The surface covered by this antibody combines helices and loops, with charged side chains set among hydrophobic patches. It belongs to a DUF433 domain-containing protein from Halobacteria.

The target sequence, possibly one domain of that protein: MSSTVQIVKTPDILHGKPRVEGTRVGVLQVGELVRQRQWSISEVADQLGLDDAQVRAATEYYDEHPELMDTLRAQKEARKRSVTQQSQAE

The starting antibody Fv: VH: EVQLVESGGGLVQPGGSLRLSCAASGFLLELFNIHWVRQAPGKGLEWVASIGGAEGYPYYADSVKGRFTISADTSKNTAYLQMNSLRAEDTAVYYCARELPHKDTTSIALGYWGQGTLVTVSS VL: DIQMTQSPSSLSASVGDRVTITCRASQSISNLLAWYQQKPGKAPKLLIYSASRLQSGVPSRFSGSRSGTDFTLTISSLQPEDFATYYCQQGSTLPLTFGQGTKVEIK

Predicted structure:
């Protein structure tokens, strides 16, 4: 296991949401693929262009912060609904 | 092979509307951020909008906010740009583009581009 | 918004010349700058990302460097196929912003 893979937050990247350091890959996205869609670590790594260690680190953070992930997921779903309505109403 | 193909451009009168499409292949649209960048004839590049596959949150340039709507249909692997209340200054070639693989950089750098679709807004 | 000031607007050079193009960001963007090449009638092509990292398939005569908020694209030995317009782009924050472009003409 790489102990150098870190999860970071910075305001200018993904609006401060947790991400794999050195990338723009958010923790929520990785965790949803691994835990909700049950993709293997290597499948997620291949599809997102990450190393297995990066996928594991993001998944561990996802598992360790369920309330944050619930909040981020709800925000994402609300934005998706707003985008769909904008194509018709705005 | 990553490909992006824009369509839906054409001639439209000021105040009119058009919907542009960006059909993606070789990758899952929902996993990446897609951008629209436009270029007026003889001019430079101007970022217009983006939508994040991970976040699903749209972002717009001030010049188009309230008039343009970016969206995505993951079942069709296609992004859209709905353009309303078009103005002459919206005349441009519109490109869709995808970011580089996320592990390569924290920079938003556009590694994959379509060939563009021309939108002409003229009386 | 972060403004990108690119210079020169155009230049003429001979095959084999060393060419430099500069961009200045209106505020710190770390190394989060990209360079693009665009030929007439074509989409832009990414050359350099993260200020100095060469995109796959781009010839090694292209290089990028950073000093504070000043960034430079260098073509070490200009080739006929390098006739194009070049753009810098900051990738630190949205909205993405581009320099106004530099047209490189071969003498």
């Amino acid at each position: 296991m790489s102990s150098t893979v870190q999860i970071v937050k910075t305001p200018d990247i993904l609006h401060g949401k947790p991400r794999v350091e050195g990338t723009r890959v958010g923790v929520l996205q990785v965790g949803e693929l691994v835990r909700q869609r049950q993709w293997s670590i290597s499948e997620v790594a291949d599809q997102l262009g990450l190393d297995d260690a990066q996928v594991r680190a993001a998944t561990e953070y996802y598992d360790e912060h369920p309330e944050l992930m619930d909040t981020l997921r709800a925000q994402k779903e609300a934005r998706k609904r707003s985008v769909t309505q904008q194509s018709q109403a705005e | 092979e990553v490909q992006l193909v824009e369509s839906g451009g054409g001639l439209v009168q000021p105040g009119g509307s058009l919907r542009l499409s960006c059909a993606a292949s070789g990758f899952l649209l929902e996993l990446f951020n897609i951008h629209w960048v436009r270029q007026a004839p003889g001019k430079g590049l101007e970022w217009v909008a983006s939508i994040g596959g991970a976040e699903g949150y749209p972002y717009y340039a001030d010049s188009v906010k309230g008039r343009f709507t970016i969206s995505a249909d993951t079942s069709k692997n296609t992004a859209y740009l709905q353009m309303n209340s078009l103005r002459a200054e919206d005349t441009a070639v519109y490109y869709c583009a995808r970011e580089l693989p996320h592990k390569d950089t924290t920079s938003i750098a556009l590694g994959y581009w379509g060939q563009g679709t021309l939108v002409t807004v003229s009386s | 918004d972060i403004q990108m000031t690119q210079s020169p607007s155009s230049l003429s050079a001979s095959v084999g010349d060393r060419v430099t193009i500069t961009c200045r960001a209106s505020q710190s963007i770390s190394n989060l700058l990209a360079w693009y090449q665009q030929k007439p009638g074509k989409a832009p092509k990414l050359l350099i990302y993260s200020a100095s990292r060469l995109q796959s398939g781009v010839p090694s005569r292209f290089s990028g460097s950073r000093s504070g908020t000043d960034f430079t694209l260098t073509i070490s030995s200009l080739q006929p196929e390098d006739f194009a317009t070049y753009y810098c782009q900051q990738g630190s924050t949205l909205p993405l912003t581009f320099g106004q472009g530099t047209k490189v003409e071969i003498k």

Numbering runs sequentially along each chain, without an antibody numbering scheme. Every structure and outcome here is a computed prediction, untested by experiment.

At the start, heavy-chain CDR-H1 meets the target's Gln29, Leu33, Arg37 and Leu48. CDR-H2 reaches the helix carrying Arg79 and Val83, and CDR-H3 lies against the loops around Arg24 and Gly49. Light-chain Thr93 rests against the target's Asp12. This is our first working design.

## Design 1

We begin with heavy-chain K103P, and predicted binding goes down. In CDR-H3, Lys103 lies against the target's Gly49 and Leu50. Proline removes the charge and restricts the backbone, but the complex cannot be placed reliably, so the cause stays open.

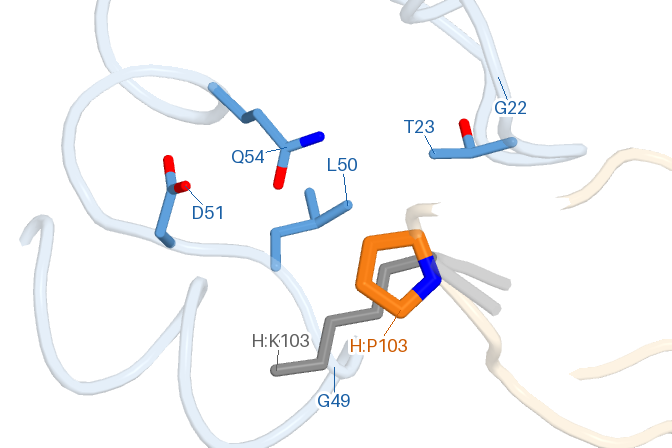
Heavy-chain K103P near target Gly49, Leu50, Asp51 and Gln54, with the old side chain gray, the new one orange and target residues blue. Throughout, dashed lines are the polar contacts of just the one model drawn; only those that persist from model to model count as bonds in the text.

## Design 2

With heavy-chain A54L, E99N and I108A, modelled binding is weaker than in the working design. Ala54 in CDR-H2 sits against the target's Gln29. In CDR-H3, Glu99 forms a salt bridge with the target's Arg24, and Ile108 leans on that same arginine. The new arrangement is uncertain, though removing charge and bulk around Arg24 is a plausible cost.

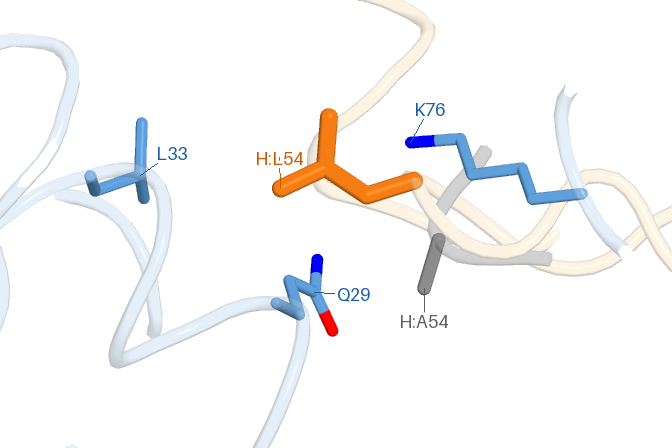
Heavy-chain A54L beside target Gln29, Leu33 and Lys76.

## Design 3

The predicted outcome for heavy-chain I51W and T106W is a loss. Ile51 in CDR-H2 only grazes the target's Val83, while Thr106 in CDR-H3 nestles against its Ile13, Gly22 and Thr23. Tryptophan may be too large at either site, but no dependable structure emerges.

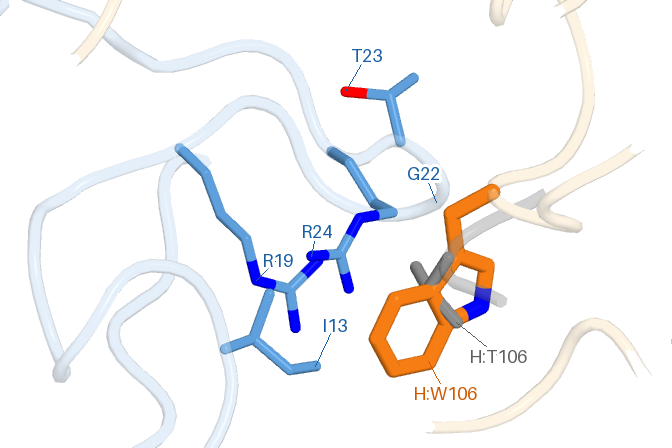
Heavy-chain T106W among target Ile13, Arg19, Gly22, Thr23 and Arg24.

## Design 4

Next is heavy-chain P58T, and predicted binding rises sharply. This CDR-H2 position actually loosens its contact with the target's Val83, and heavy-chain Tyr59 and Lys103 lose some packing. However, heavy-chain Gly53 gains a backbone hydrogen bond to the target's Lys80, and heavy-chain Tyr57 gains hydrogen bonds to its Lys17 and Arg79. Removing proline's ring probably lets the loop settle differently. This becomes the working design.

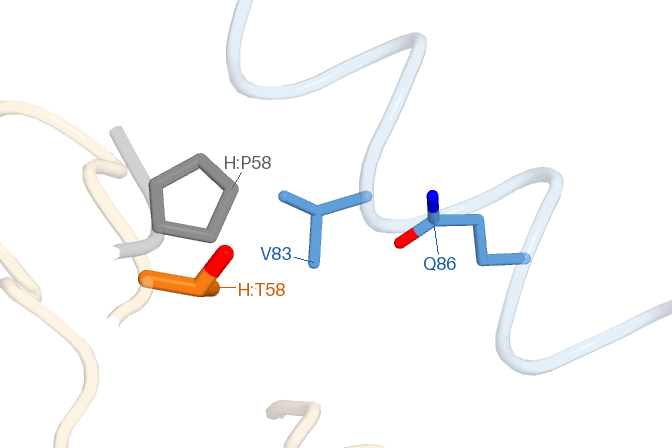
Heavy-chain P58T near target Val83 and Gln86.

## Design 5

With heavy-chain A54E, G56S and Y57L, all in CDR-H2, expected binding is much weaker than in the working design. Leucine cannot make Tyr57's hydrogen bonds to the target's Lys17 and Arg79. The other replacements add bulk near its Gln29 and Lys80. Without a trustworthy structure, we cannot divide the blame.

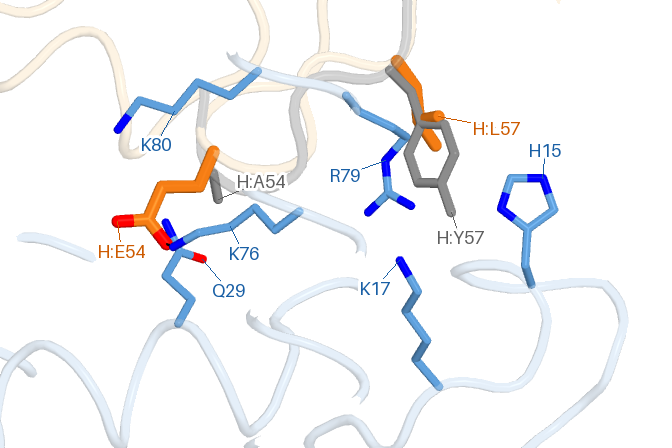
Heavy-chain Y57L and A54E with target His15, Lys17, Gln29, Lys76, Arg79 and Lys80.

## Design 6

For heavy-chain F27Y, L31S and P101A, the computed result is a loss. In CDR-H1, Ser31 keeps the backbone hydrogen bond to the target's Gln29 but gives up leucine's contacts with its Leu33, Trp39 and Leu48. Tyr27 in the same loop and Ala101 in CDR-H3 only brush the target. New contacts with the target's Gln47 and Glu90 apparently cannot make up for the uncovered hydrophobic patch.

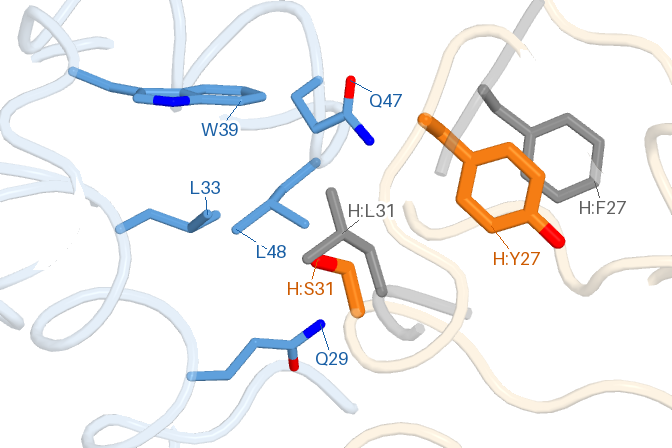
Heavy-chain L31S and F27Y near target Gln29, Leu33, Trp39, Gln47 and Leu48.

## Design 7

Heavy-chain G56A and K103S send predicted binding steeply down. In the working design, Lys103 forms a salt bridge with the target's Asp51 and hydrogen bonds with its Gly49 and Gln54. Short, neutral serine holds only Gly49. Ala56 presses against the target's Arg79 and Lys80, while heavy-chain Gly53 loses its bond to Lys80. Either replacement could be costly.

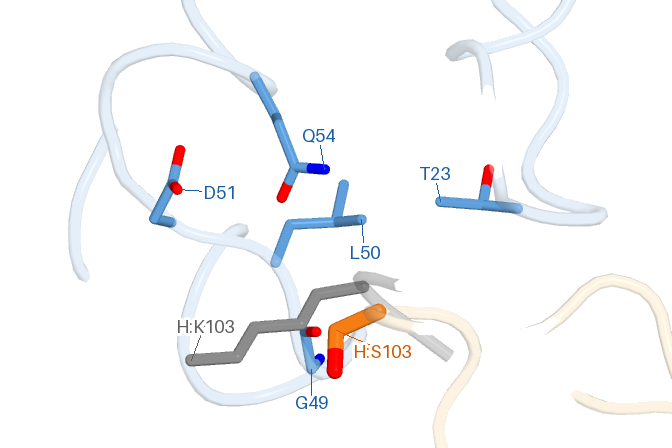
Heavy-chain K103S with target Thr23, Gly49, Leu50, Asp51 and Gln54.

## Design 8

With heavy-chain F32H, G53N and P101L, modelled binding is stronger than in the working design. His32 in CDR-H1 gives up phenylalanine's contact with the target's Leu48, but Leu101 now covers that hydrophobic residue, which proline only skimmed. Asn53 keeps the backbone bond to the target's Lys80, and heavy-chain Glu99 regains its salt bridge with the target's Arg24. The credit cannot be separated, and all three replacements carry forward.

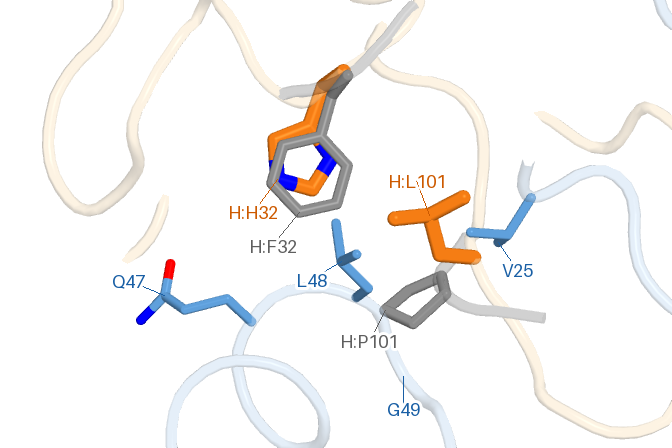
Heavy-chain P101L and F32H near target Val25, Gln47, Leu48 and Gly49.

## Design 9

Against this new working design, heavy-chain E30L and L101Y give a predicted loss. Leucine cannot maintain the salt bridge from Glu30, in CDR-H1, to the target's Arg37. Tyr101 still covers the target's Leu48, but heavy-chain Glu99 lets go of its Arg24 partner. The lost charge pairs offer a likely explanation.

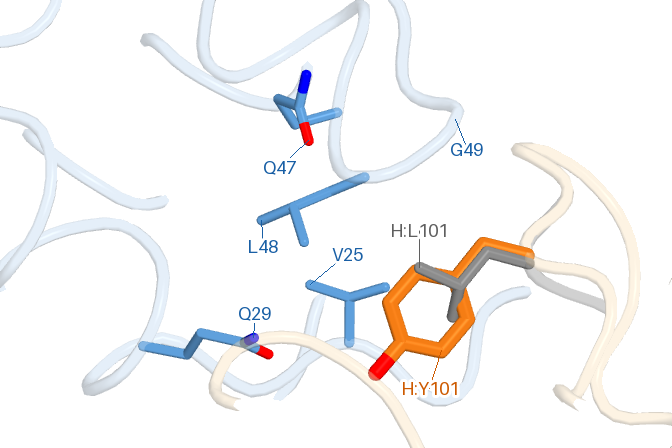
Heavy-chain L101Y beside target Val25, Gln29, Gln47, Leu48 and Gly49.

## Design 10

Heavy-chain K103P returns in the current background, and predicted binding falls. Proline keeps the backbone bond to the target's Gln54 but loses the bonds to its Asp51 and Gly49. That fits a residue with neither a charge nor a backbone NH. The salt bridge from heavy-chain Glu99 disappears too.

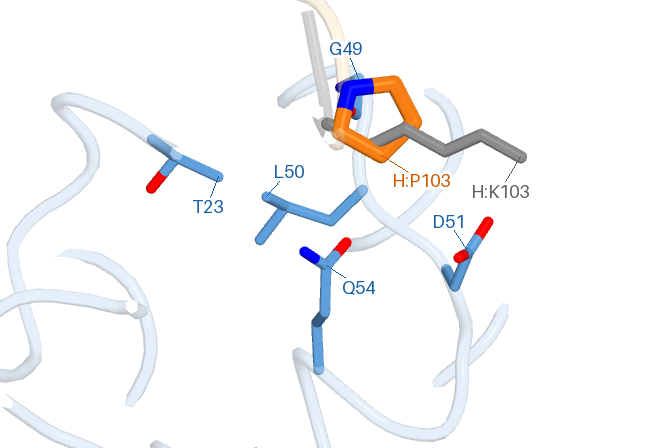
Heavy-chain K103P with target Thr23, Gly49, Leu50, Asp51 and Gln54.

## Design 11

In the heavy-chain E55Q and L101F variant, computed binding is weaker than in the working design. Gln55 in CDR-H2 retains the backbone bond to the target's Arg79 but, being neutral, loses the salt bridge. Phe101 reaches the target's Val25 as well as Leu48, and heavy-chain Ala54 gains a backbone bond to its Lys76. The missing charge may outweigh those additions.

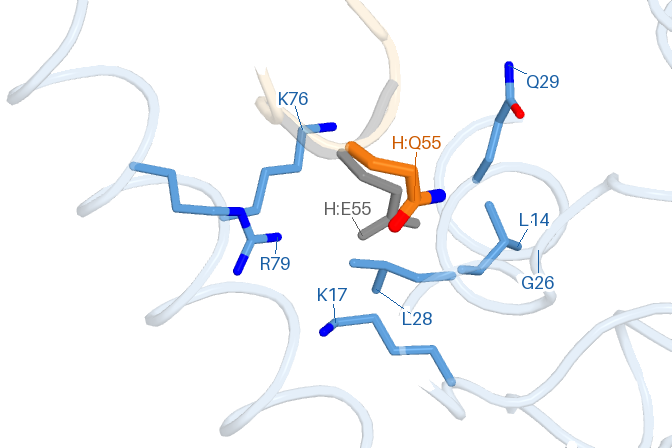
Heavy-chain E55Q near target Leu14, Lys17, Gln29, Lys76 and Arg79.

## Design 12

The predicted outcome for heavy-chain I51P, Y57A and T106R is a large loss. Alanine removes Tyr57's ring from the target's His15 and Arg79, and proline may distort CDR-H2. Arginine puts a long, positive side chain where threonine fitted beside the target's Arg24. These remain guesses, because the modelled placement is unreliable.

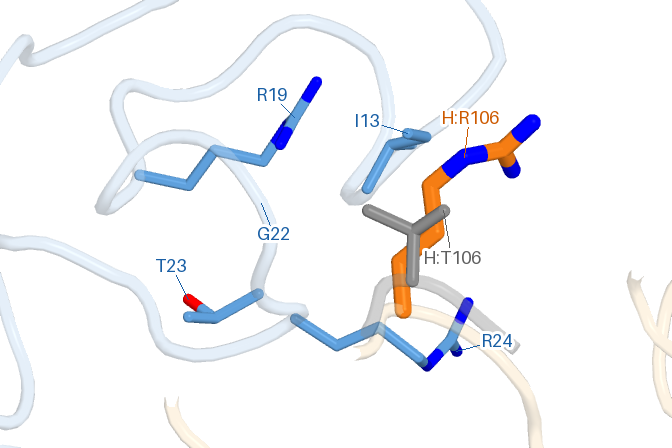
Heavy-chain T106R among target Ile13, Arg19, Gly22, Thr23 and Arg24.

## Design 13

With heavy-chain D104N and S107V, predicted binding goes up. One replacement removes a charge from CDR-H3, and the other adds a branched hydrophobic group. Before and after, these positions make only glancing contact with the target's Gly22 and Arg24, respectively, so the contacts do not explain the gain. Both join the working design.

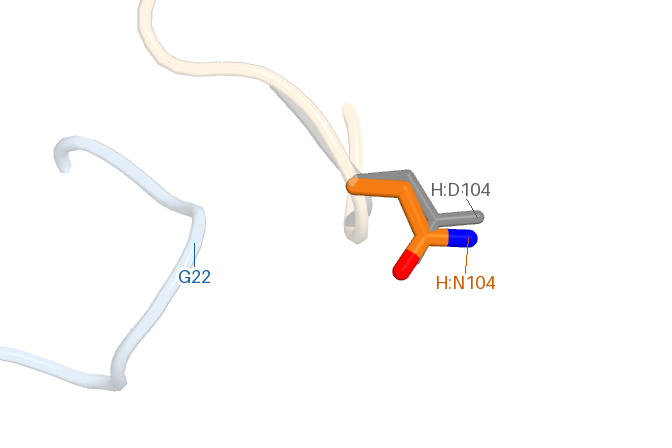
Heavy-chain D104N beside target Gly22.

## Design 14

Heavy-chain K103L and I108S leave expected binding far weaker than in the working design. Leu103 makes no lasting target contact, and the smaller Ser108 scarcely reaches the target's Arg24. Heavy-chain Thr105 and Thr106 also lose their contacts with the target's Gly22, suggesting that CDR-H3 loosens more widely.

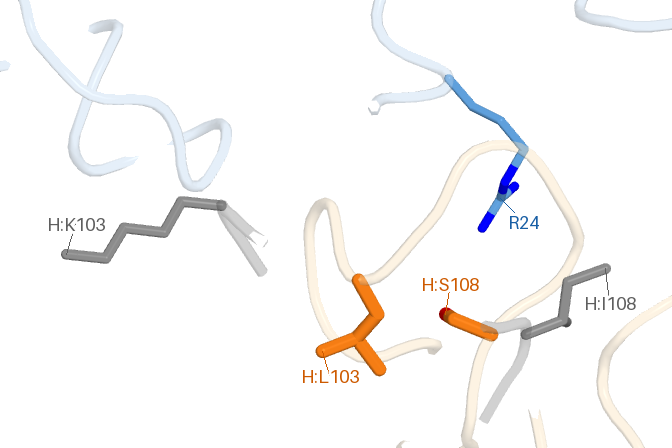
Heavy-chain K103L and I108S with target Arg24, the old binder overlaid on the new pose.

## Design 15

For heavy-chain L101G and T106P, the modelled result is a large loss. Glycine has no side chain to cover the target's Leu48. Pro106 keeps the backbone bond to its Arg24 but leaves Ile13, Gly22 and Thr23. Between the replacements, heavy-chain Lys103 loses hold of the target's Gly49 and Asp51, perhaps because the loop changes shape.

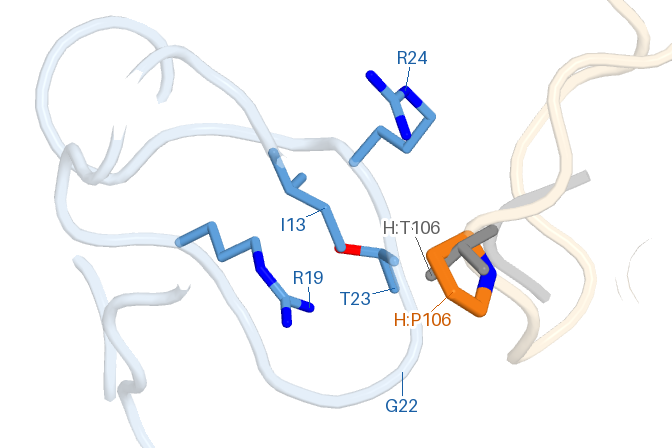
Heavy-chain T106P among target Ile13, Arg19, Gly22, Thr23 and Arg24.

## Design 16

Heavy-chain E30H and L101F lower predicted binding. Histidine, usually neutral, fails to preserve the salt bridge with the target's Arg37. Phe101 still meets the target's Leu48, but heavy-chain Leu31 slips off it. The lost charge and the bulkier ring may both contribute.

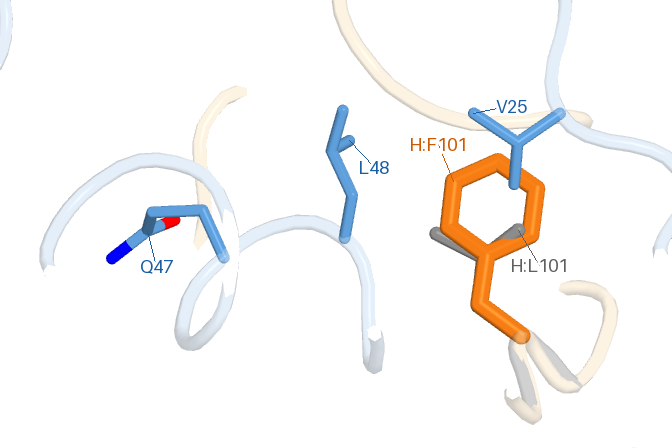
Heavy-chain L101F near target Val25, Gln47 and Leu48.

## What the target wants

The best overall is Design 13, carrying heavy-chain F32H, G53N, P58T, P101L, D104N and S107V. Its interface is modelled with confidence, and its predicted binding is far better than at the start.

Its sequence: VH: EVQLVESGGGLVQPGGSLRLSCAASGFLLELHNIHWVRQAPGKGLEWVASIGNAEGYTYYADSVKGRFTISADTSKNTAYLQMNSLRAEDTAVYYCARELLHKNTTVIALGYWGQGTLVTVSS VL: DIQMTQSPSSLSASVGDRVTITCRASQSISNLLAWYQQKPGKAPKLLIYSASRLQSGVPSRFSGSRSGTDFTLTISSLQPEDFATYYCQQGSTLPLTFGQGTKVEIK

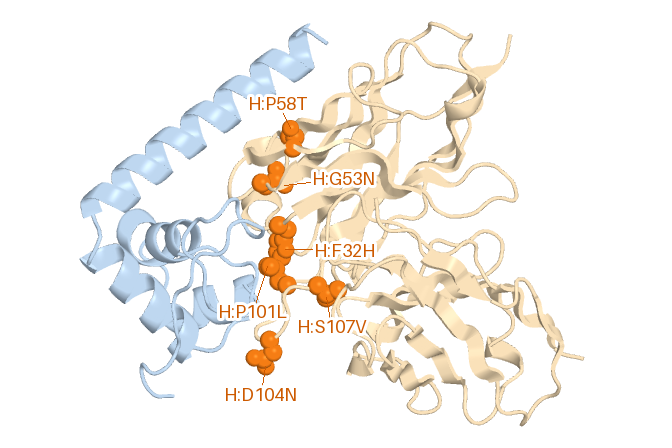
The whole final complex, with the target pale blue, the binder pale orange and the replaced side chains as orange spheres.

The predictions favor complementary charges: heavy-chain Glu30, Glu55 and Glu99 facing the target's Arg37, Arg79 and Arg24, and heavy-chain Lys103 facing its Asp51. They favor hydrophobic cover from heavy-chain Leu31 and Leu101 over the target's patch around Leu48, and from heavy-chain Ile108 along its Arg24. Heavy-chain Tyr57 supplies both a ring and hydrogen bonds near the target's His15, Lys17 and Arg79, while compact heavy-chain Thr106 fits beside its Gly22.

The clearest evidence, from single replacements, argues against proline at heavy-chain 58 and 103. Combined replacements suggest, less firmly, avoiding the loss of those charges, a small residue at heavy-chain 31, aromatic rings at 101, and bulk or proline at 106.